The starting design is a nanobody set against the chaperone NapD from Sutterella, with all three of its CDR loops reaching a surface made mostly of β-strands and a neighbouring helix. Every structure and binding effect described here comes from computation, with nothing measured.

Target sequence: MNYSSVVITLAAGAESRALKALSALEGLEVHHVDEASRRVVAVIEAETTGLEADVFERIRRTEGVIDVSLHAHYFEDEAATE

Starting nanobody: QVQLQESGGGLVQAGGSLRLSCAVSGSTLGVLSYDWYRQAPGKQRELVASLFTGLPPSYADSVKGRFTITRDNAKNTVYLQMNSLKPEDTAVYYCHAEKIRFGRGPGAEDYWGQGTQVTVSS

Co-folded model of the target and the binder:
């Protein structure tokens, strides 16, 4: 299992619709919404890096999303050493 | 697991300053945020300041311009600089971390320190 933490930037005026769409995306979990900056902290969970890339692209294509930035990536092996 | 230990609390006169420290030990893999909360007697615990990965620091309205949250990665320590303290800032202050739940279902894991008392006298 692979995990990526991302920061998603939302277009002004599209926050509510974009958040609804993002909350419905398979493999994406929203953890925090910063209303002042219109940014969302979320985590991508997928079995492979290829599937992570698919989720990342679906986030990018979501109406009202203007940017997606990757901040950290974790492999299942790294998680297991905790 | 991550462990959090606060220090730096104490008694201070109104208008004074204190710096709280939160020593972070254990694995920080997958930490999404470090936060400071406070709880005054008879009140609900409230968020004071947050550092989320990839976001600028954020603050509760009641402390903006007076409090500053920072992280020193080399020391594995999170700080809360508290200036221009008021009696209403009197509370137990808690360090908190939110961490990814690797393979254990949706949501995040919450880690709490033991708390440190801050008392601001008039």
């Amino acid at each position: 299992m692979n995990y990526s933490s991302v920061v998603i930037t939302l277009a002004a005026g599209a926050e509510s619709r974009a958040l609804k769409a993002l909350s419905a995306l398979e493999g994406l979990e929203v953890h925090h919404v910063d209303e002042a900056s219109r940014r969302v902290v979320a985590v991508i969970e997928a079995e492979t890096t290829g599937l992570e890339a698919d989720v990342f692209e679906r986030i990018r294509r979501t109406e009202g999303v203007i940017d997606v930035s990757l901040h950290a990536h974790y492999f299942e092996d790294e998680a297991a050493t905790e | 697991q991550v462990q959090l230990q606060e220090s730096g609390g104490g008694l201070v006169q109104a208008g004074g300053s204190l710096r709280l420290s939160c020593a972070v030990s254990g694995s920080t893999l997958g930490v999404l945020s470090y936060d400071w909360y406070r709880q005054a007697p008879g009140k609900q615990r409230e968020l004071v300041a947050s550092l989320f990965t990839g976001l600028p620091p954020s603050y509760a309205d009641s402390v903006k311009g007076r409090f500053t949250i920072t992280r020193d990665n080399a020391k594995n320590t999170v700080y809360l600089q508290m200036n221009s303290l008021k009696p209403e800032d009197t509370a137990v202050y808690y360090c908190h971390a939110e961490k990814i739940r690797f393979g254990r279902g949706p949501g995040a894991e919450d880690y709490w320190g033991q708390g440190t008392q801050v008392t601001v006298s008039s």

Numbering runs sequentially along each chain and follows no antibody scheme. In CDR1, Leu29 lies against target Tyr74 and Glu78, and Leu32 against target His31 and Val43. In CDR2, Phe52 and Leu55 share target Val41. In CDR3, Ile100 and Phe102 meet target Tyr74, Lys99 forms a salt bridge with target Glu82, and the backbones of Gly103 and Gly107 hydrogen-bond to target Tyr3 and Glu29, respectively. All swaps are in the binder, and each round builds on the running best.

Round 1 makes L32F/L55V. Leu32 rests on target His31 and Val43, and Leu55 on target Arg39 and Val41. Relative to the starting design, the pair is predicted to weaken the association greatly, leaving no reliable pose. The ring may crowd its site or the valine may fall short, but the two effects cannot be separated.

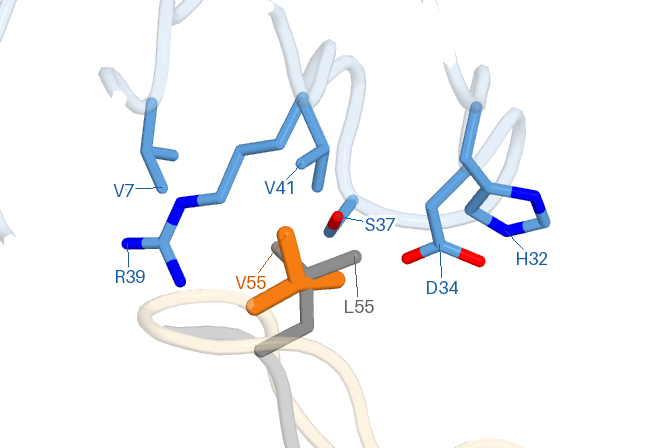
L55V near target Asp34, Arg39 and Val41, with the old side chain gray, the new one orange and target residues blue. The close-ups each come from a single predicted structure, whose polar contacts are dashed; the text follows the consensus of the predictions, so the two can differ.

Round 2 tries F52Y/A108I. Phe52 contacts target His32 and Val41, while Ala108 in CDR3 grazes target His31. Under these swaps, the modelled interface becomes neither stronger nor weaker. Tyr52 keeps the same partners, Ile108 settles against target His31, and the backbone of binder Gly30 bonds to target Tyr74. The extra contacts bring no clear benefit, so the starting design stays.

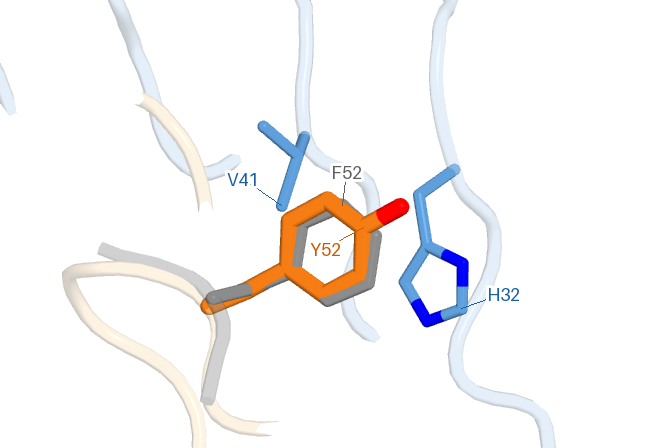
F52Y beside target His32 and Val41.

Round 3, F52T/G54N, replaces that same ring along with Gly54, which just brushes target Val7 and His71. Versus the running best, this variant is expected to be the weaker binder, and its placement is uncertain. Threonine probably covers less of target Val41, though the asparagine may also contribute.

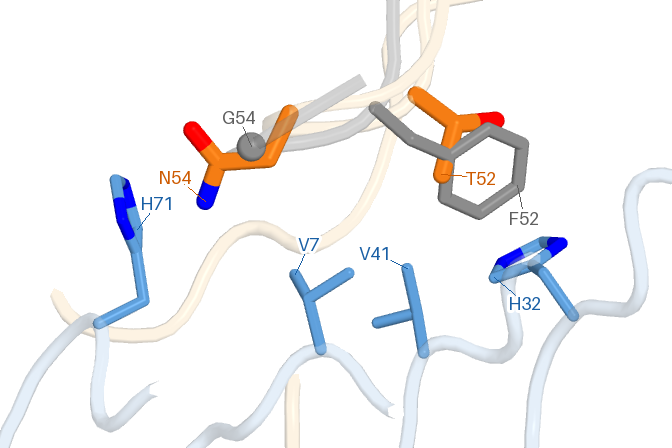
F52T/G54N with target Val7, His32, Val41 and His71.

Round 4 makes G54E alone, putting an acid where glycine skims target Val7 and His71. This binder is predicted to hold the target more loosely. No dependable pose emerges, so contacts cannot supply a reason.

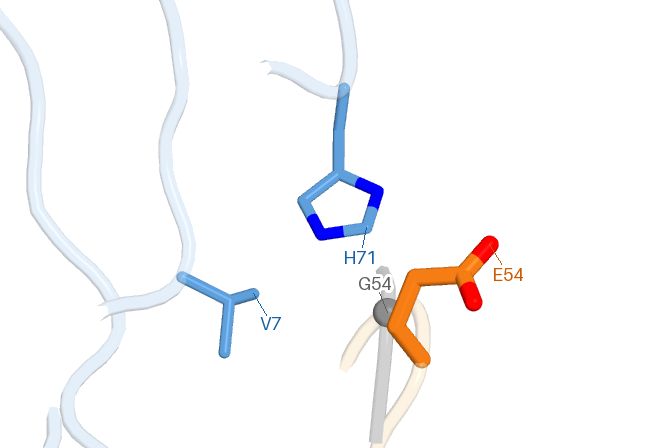
G54E near target Val7 and His71.

Round 5 tests the opposite charge with G54R, at the same light contact with target Val7 and His71. Against the running best, it likely loses on binding by a wide margin, again without a trustworthy pose. The loop as it stands may have trouble accommodating a long side chain.

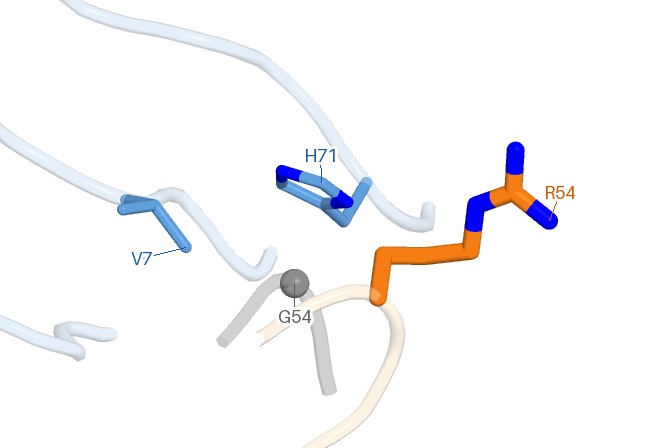
G54R laid onto the earlier design's pose, with target Val7 and His71.

Round 6 is P106S, at a CDR3 proline that only grazes target Glu29. The computed binding call is a loss, and the pose is uncertain. Proline restricts the backbone, so it may matter more for the shape of the loop than for what it touches.

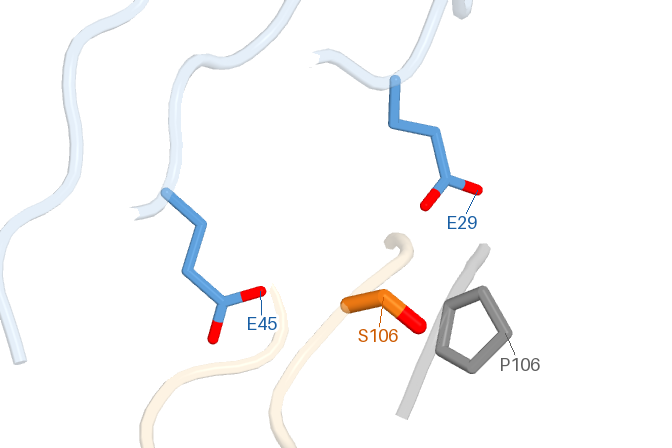
P106S near target Glu29 and Glu45.

Round 7 makes L29N/T53I. Leu29 lies on target Tyr74 and Glu78, while Thr53 in CDR2 sits at the fringe of target Val7, Val41 and His71. Relative to the running best, the pair is predicted to strengthen the association, and both swaps carry forward. Asn29 stays on target Tyr74, and Ile53 presses against target His71. Binder Gly30 gains a backbone hydrogen bond to target Tyr74, and Leu55 reaches target Asp34. Plausibly, isoleucine suits the partly nonpolar strand surface and asparagine the acidic helix, but neither is tested alone.

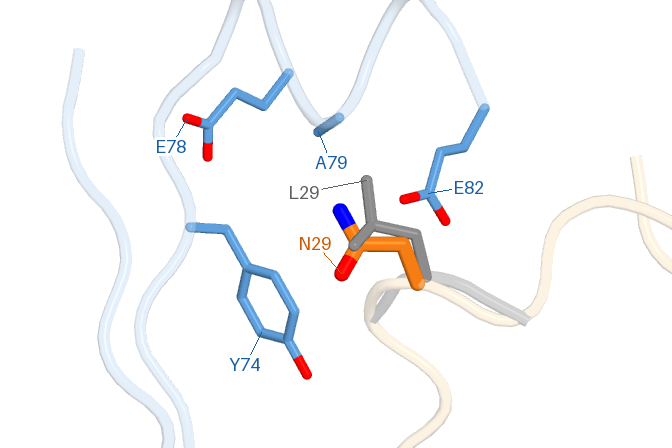
L29N with target Tyr74, Glu78, Ala79 and Glu82.

Round 8, G103M/G107R, changes the glycines whose backbones bond to target Tyr3 and Glu29. Under these swaps, the modelled interface becomes weaker. Met103 keeps its bond, but Arg107 loses the one to target Glu29 and merely brushes target His31. New contacts from binder Ile53 and Pro106 apparently fail to compensate.

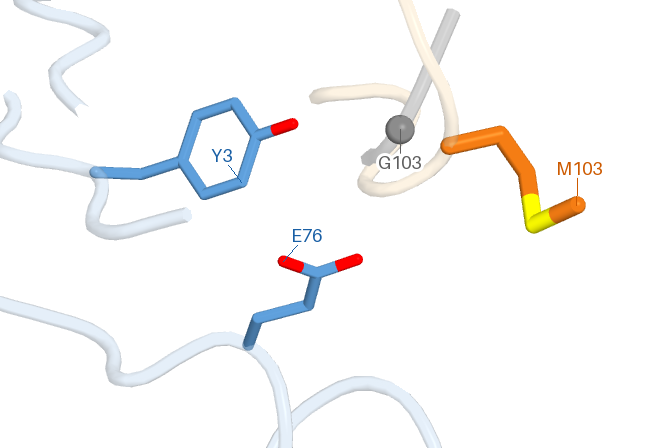
G103M near target Tyr3 and Glu76.

Round 9 returns to G54E, with Gly54 now lightly touching target Val7, Arg39 and His71. Versus the running best, this variant is expected to be the stronger binder, and it is kept. Glu54 lies against target Val7 and His71 and hydrogen-bonds to the histidine, a natural partner for a carboxylate. Elsewhere, binder Ile53 reaches target Val41, Glu98 bonds to target His31, and Ile100 meets target Tyr3. The same swap lost in round 4, so its value depends on L29N/T53I, perhaps because the adjacent isoleucine seats the loop.

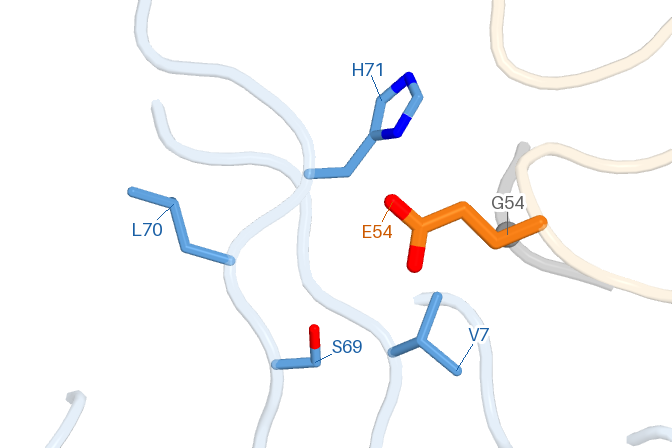
G54E with target Val7, Ser69, Leu70 and His71.

Round 10 makes L32Y/E98Y. Leu32 covers target His31 and Val43, and Glu98 in CDR3 hydrogen-bonds to that same histidine. This binder is predicted to hold the target far more loosely, with no credible pose. Both variants with a ring at position 32 fare badly, which suggests limited room, although each carries another swap.

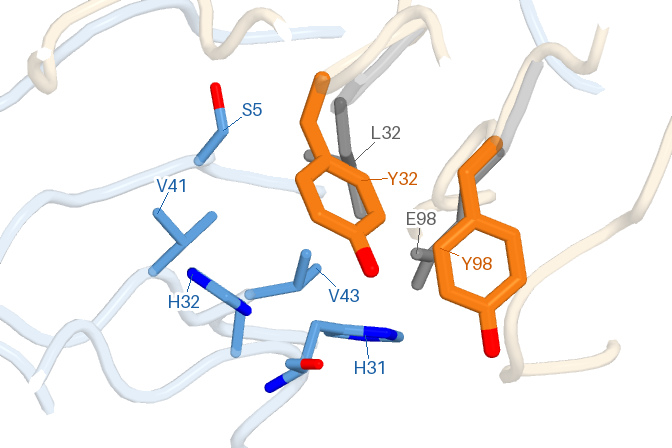
L32Y/E98Y laid onto the earlier design's pose, near target His31, His32 and Val43.

Round 11 tries F102M/P106R. Phe102 nestles among target Tyr3, Tyr74 and Ala79, and Pro106 skims target Glu29. Against the running best, the pair likely loses on binding. Met102 keeps the tyrosines but not the alanine, while Arg106 forms a salt bridge with target Glu45. That bridge seems insufficient to repay the loss of a flat ring, a rigid proline, or both.

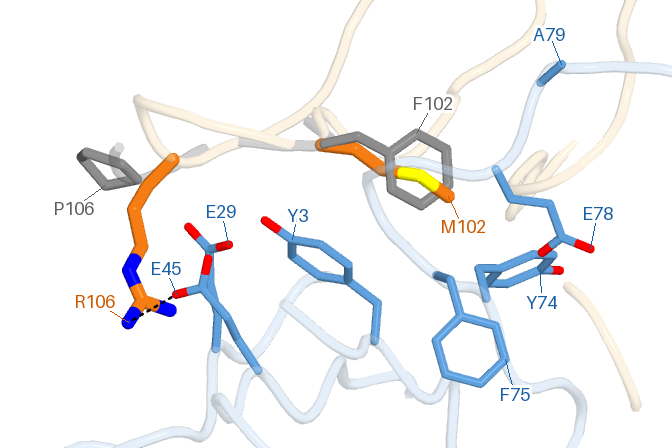
F102M/P106R with target Tyr3, Glu45, Tyr74 and Ala79.

Round 12, F102G/P106R, again replaces the ring among target Tyr3, Tyr74 and Ala79 and the proline by target Glu29. The computed binding call is a large loss. Gly102 offers only a backbone bond to target Tyr3, Arg106 lies against target Glu29, and binder Glu98 loses its bond to target His31. This variant differs from the previous one only at position 102, so the steeper fall suggests that nonpolar bulk matters there.

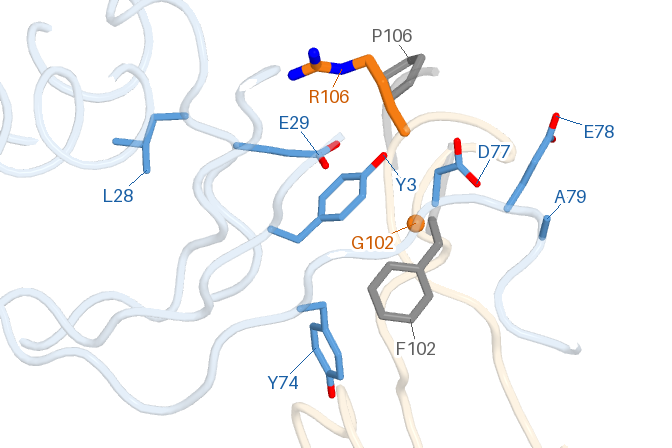
F102G/P106R with target Tyr3, Glu29, Tyr74 and Ala79.

Round 13 makes E54K/G107A. Glu54 contacts target Val7 and bonds to target His71, and Gly107's backbone bonds to target Glu29. Relative to the running best, the pair is predicted to weaken the association sharply. Lys54 stays against the same residues but bonds instead to target Ser69 and the backbone of Leu70. Ala107 loses the bond to target Glu29, while binder Glu98 lets go of target His31 and Ile100 of target Tyr3. Either swap could be responsible.

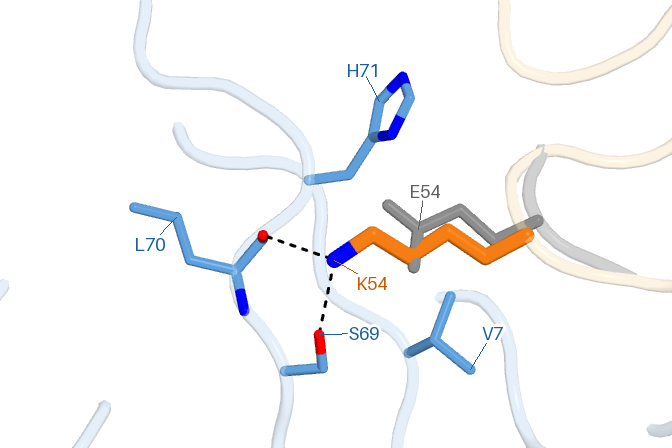
E54K with target Val7, Ser69, Leu70 and His71.

Round 14 is R104N, at a CDR3 arginine with no lasting target contact. Under this swap, the modelled interface becomes neither stronger nor weaker. Asparagine finds no steady partner either, so this side chain probably contributes little, and the running best is unchanged.

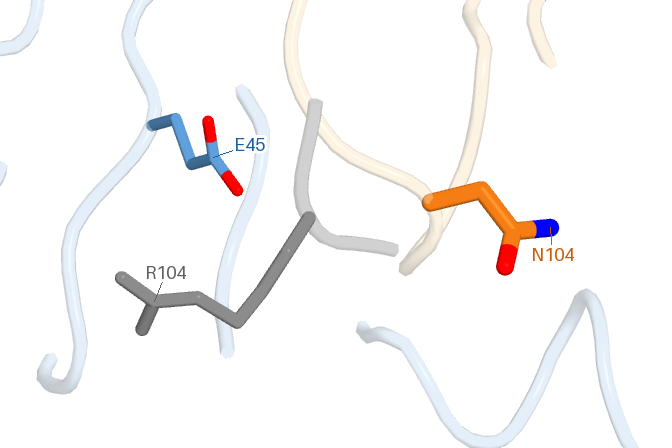
R104N shown with target Glu45.

Round 15 tries E98L/G107Y. Glu98 hydrogen-bonds to target His31, and Gly107's backbone to target Glu29. Versus the running best, this variant is expected to be the stronger binder, and both swaps are kept. Leu98 only grazes the histidine, which binder Ala108 now rests against. Tyr107 preserves the backbone bond and spreads across target Gly27, Leu28, Glu29, Val43 and Glu45. A broad ring with a polar tip plausibly suits this mixed surface, though its effect is not isolated.

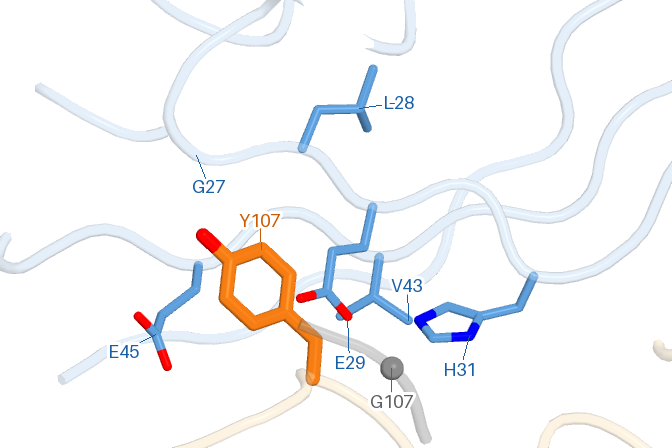
G107Y, with the old binder laid onto the new pose, beside target Gly27, Leu28, Glu29, Val43 and Glu45.

Round 16 makes F52Y/R101G. Phe52 lies on target His32 and Val41, and Arg101 in CDR3 brushes target Tyr3. This binder is predicted to hold the target much more loosely. Tyr52 keeps its partners and Gly101 has none, so contacts hardly explain the drop. F52Y appeared in a tie in round 2, which hints that glycine loosens CDR3, but the backgrounds differ.

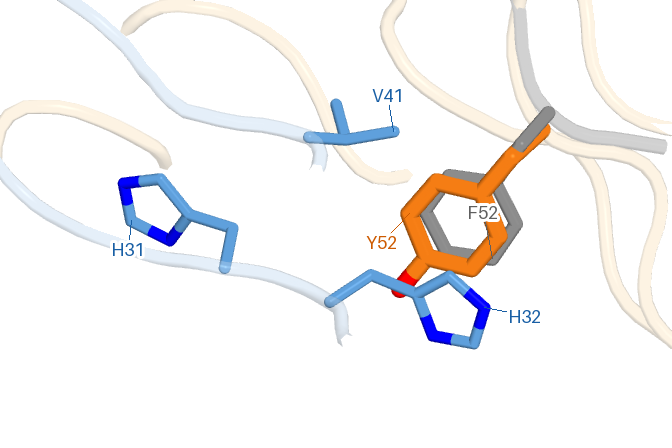
F52Y with target His31, His32 and Val41.

Round 17, I100R, changes a residue seated among target Tyr3, Val43 and Tyr74. Against the running best, it likely loses heavily on binding. Arg100 forms salt bridges with target Glu29 and Glu45 but leaves target Tyr74. Binder Gly30 also loses target Tyr74, Lys99 loses target Glu82, and Phe102 loses target Ala79. Reaching for the acids appears to cost the binder its hold around the helix.

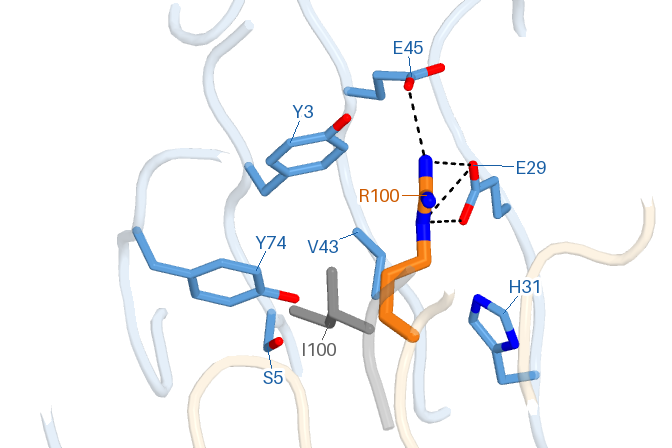
I100R with target Tyr3, Glu29, Val43, Glu45 and Tyr74.

Round 18 tests P106R alone, where proline skims target Glu29. The computed binding call is a loss. Arg106 only brushes target Glu29 and His31, forming no salt bridge. Serine also lost here, consistent with proline bracing the loop.

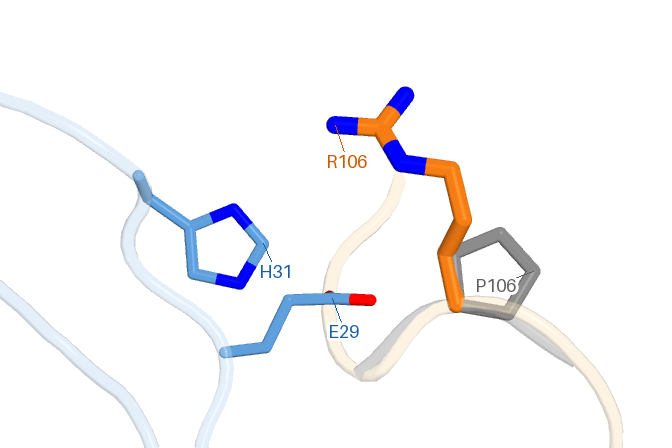
P106R near target Glu29 and His31.

The best design overall is that of round 15, carrying L29N/T53I/G54E/E98L/G107Y. It is predicted to bind far better than the start, with a confidently modelled interface in which Asn29 also hydrogen-bonds to target Glu78.

Final nanobody: QVQLQESGGGLVQAGGSLRLSCAVSGSTNGVLSYDWYRQAPGKQRELVASLFIELPPSYADSVKGRFTITRDNAKNTVYLQMNSLKPEDTAVYYCHALKIRFGRGPYAEDYWGQGTQVTVSS

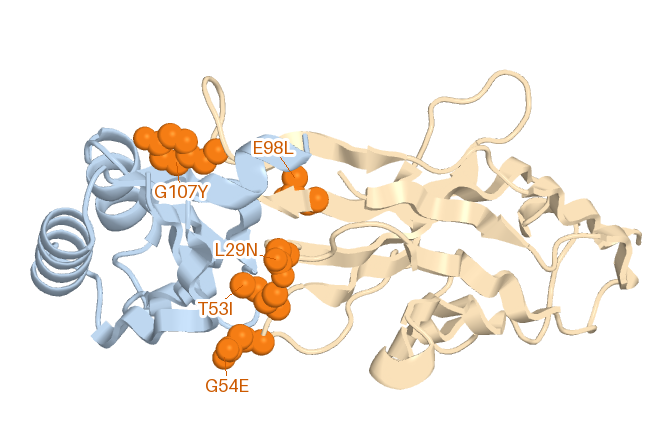
The final complex, with the target pale blue, the binder pale orange and side chains that differ from the start as orange spheres.

For this target, the predictions favor nonpolar coverage of the strands and of target Tyr74, supported by well-placed hydrogen bonds. Binder Ile100 and Phe102 supply the bulk around target Tyr3 and Tyr74, with Asn29 and Lys99 meeting the acids nearby. Leucine at 32, an aromatic ring at 52, isoleucine at 53 and leucine at 55 cover the strands, though the evidence for these comes from paired swaps. Glutamate at 54 suits target His71 once L29N/T53I is present. In CDR3, the predictions favor proline at 106 and, alongside Leu98, a tyrosine at 107 that keeps the backbone bond to target Glu29.

They disfavor variants with a ring at 32, a basic residue at 54, or glycine at 101 or 102. Although the target offers many acids, arginine at 100 or 106 is also best avoided: in these models, new salt bridges do not make up for what it replaces.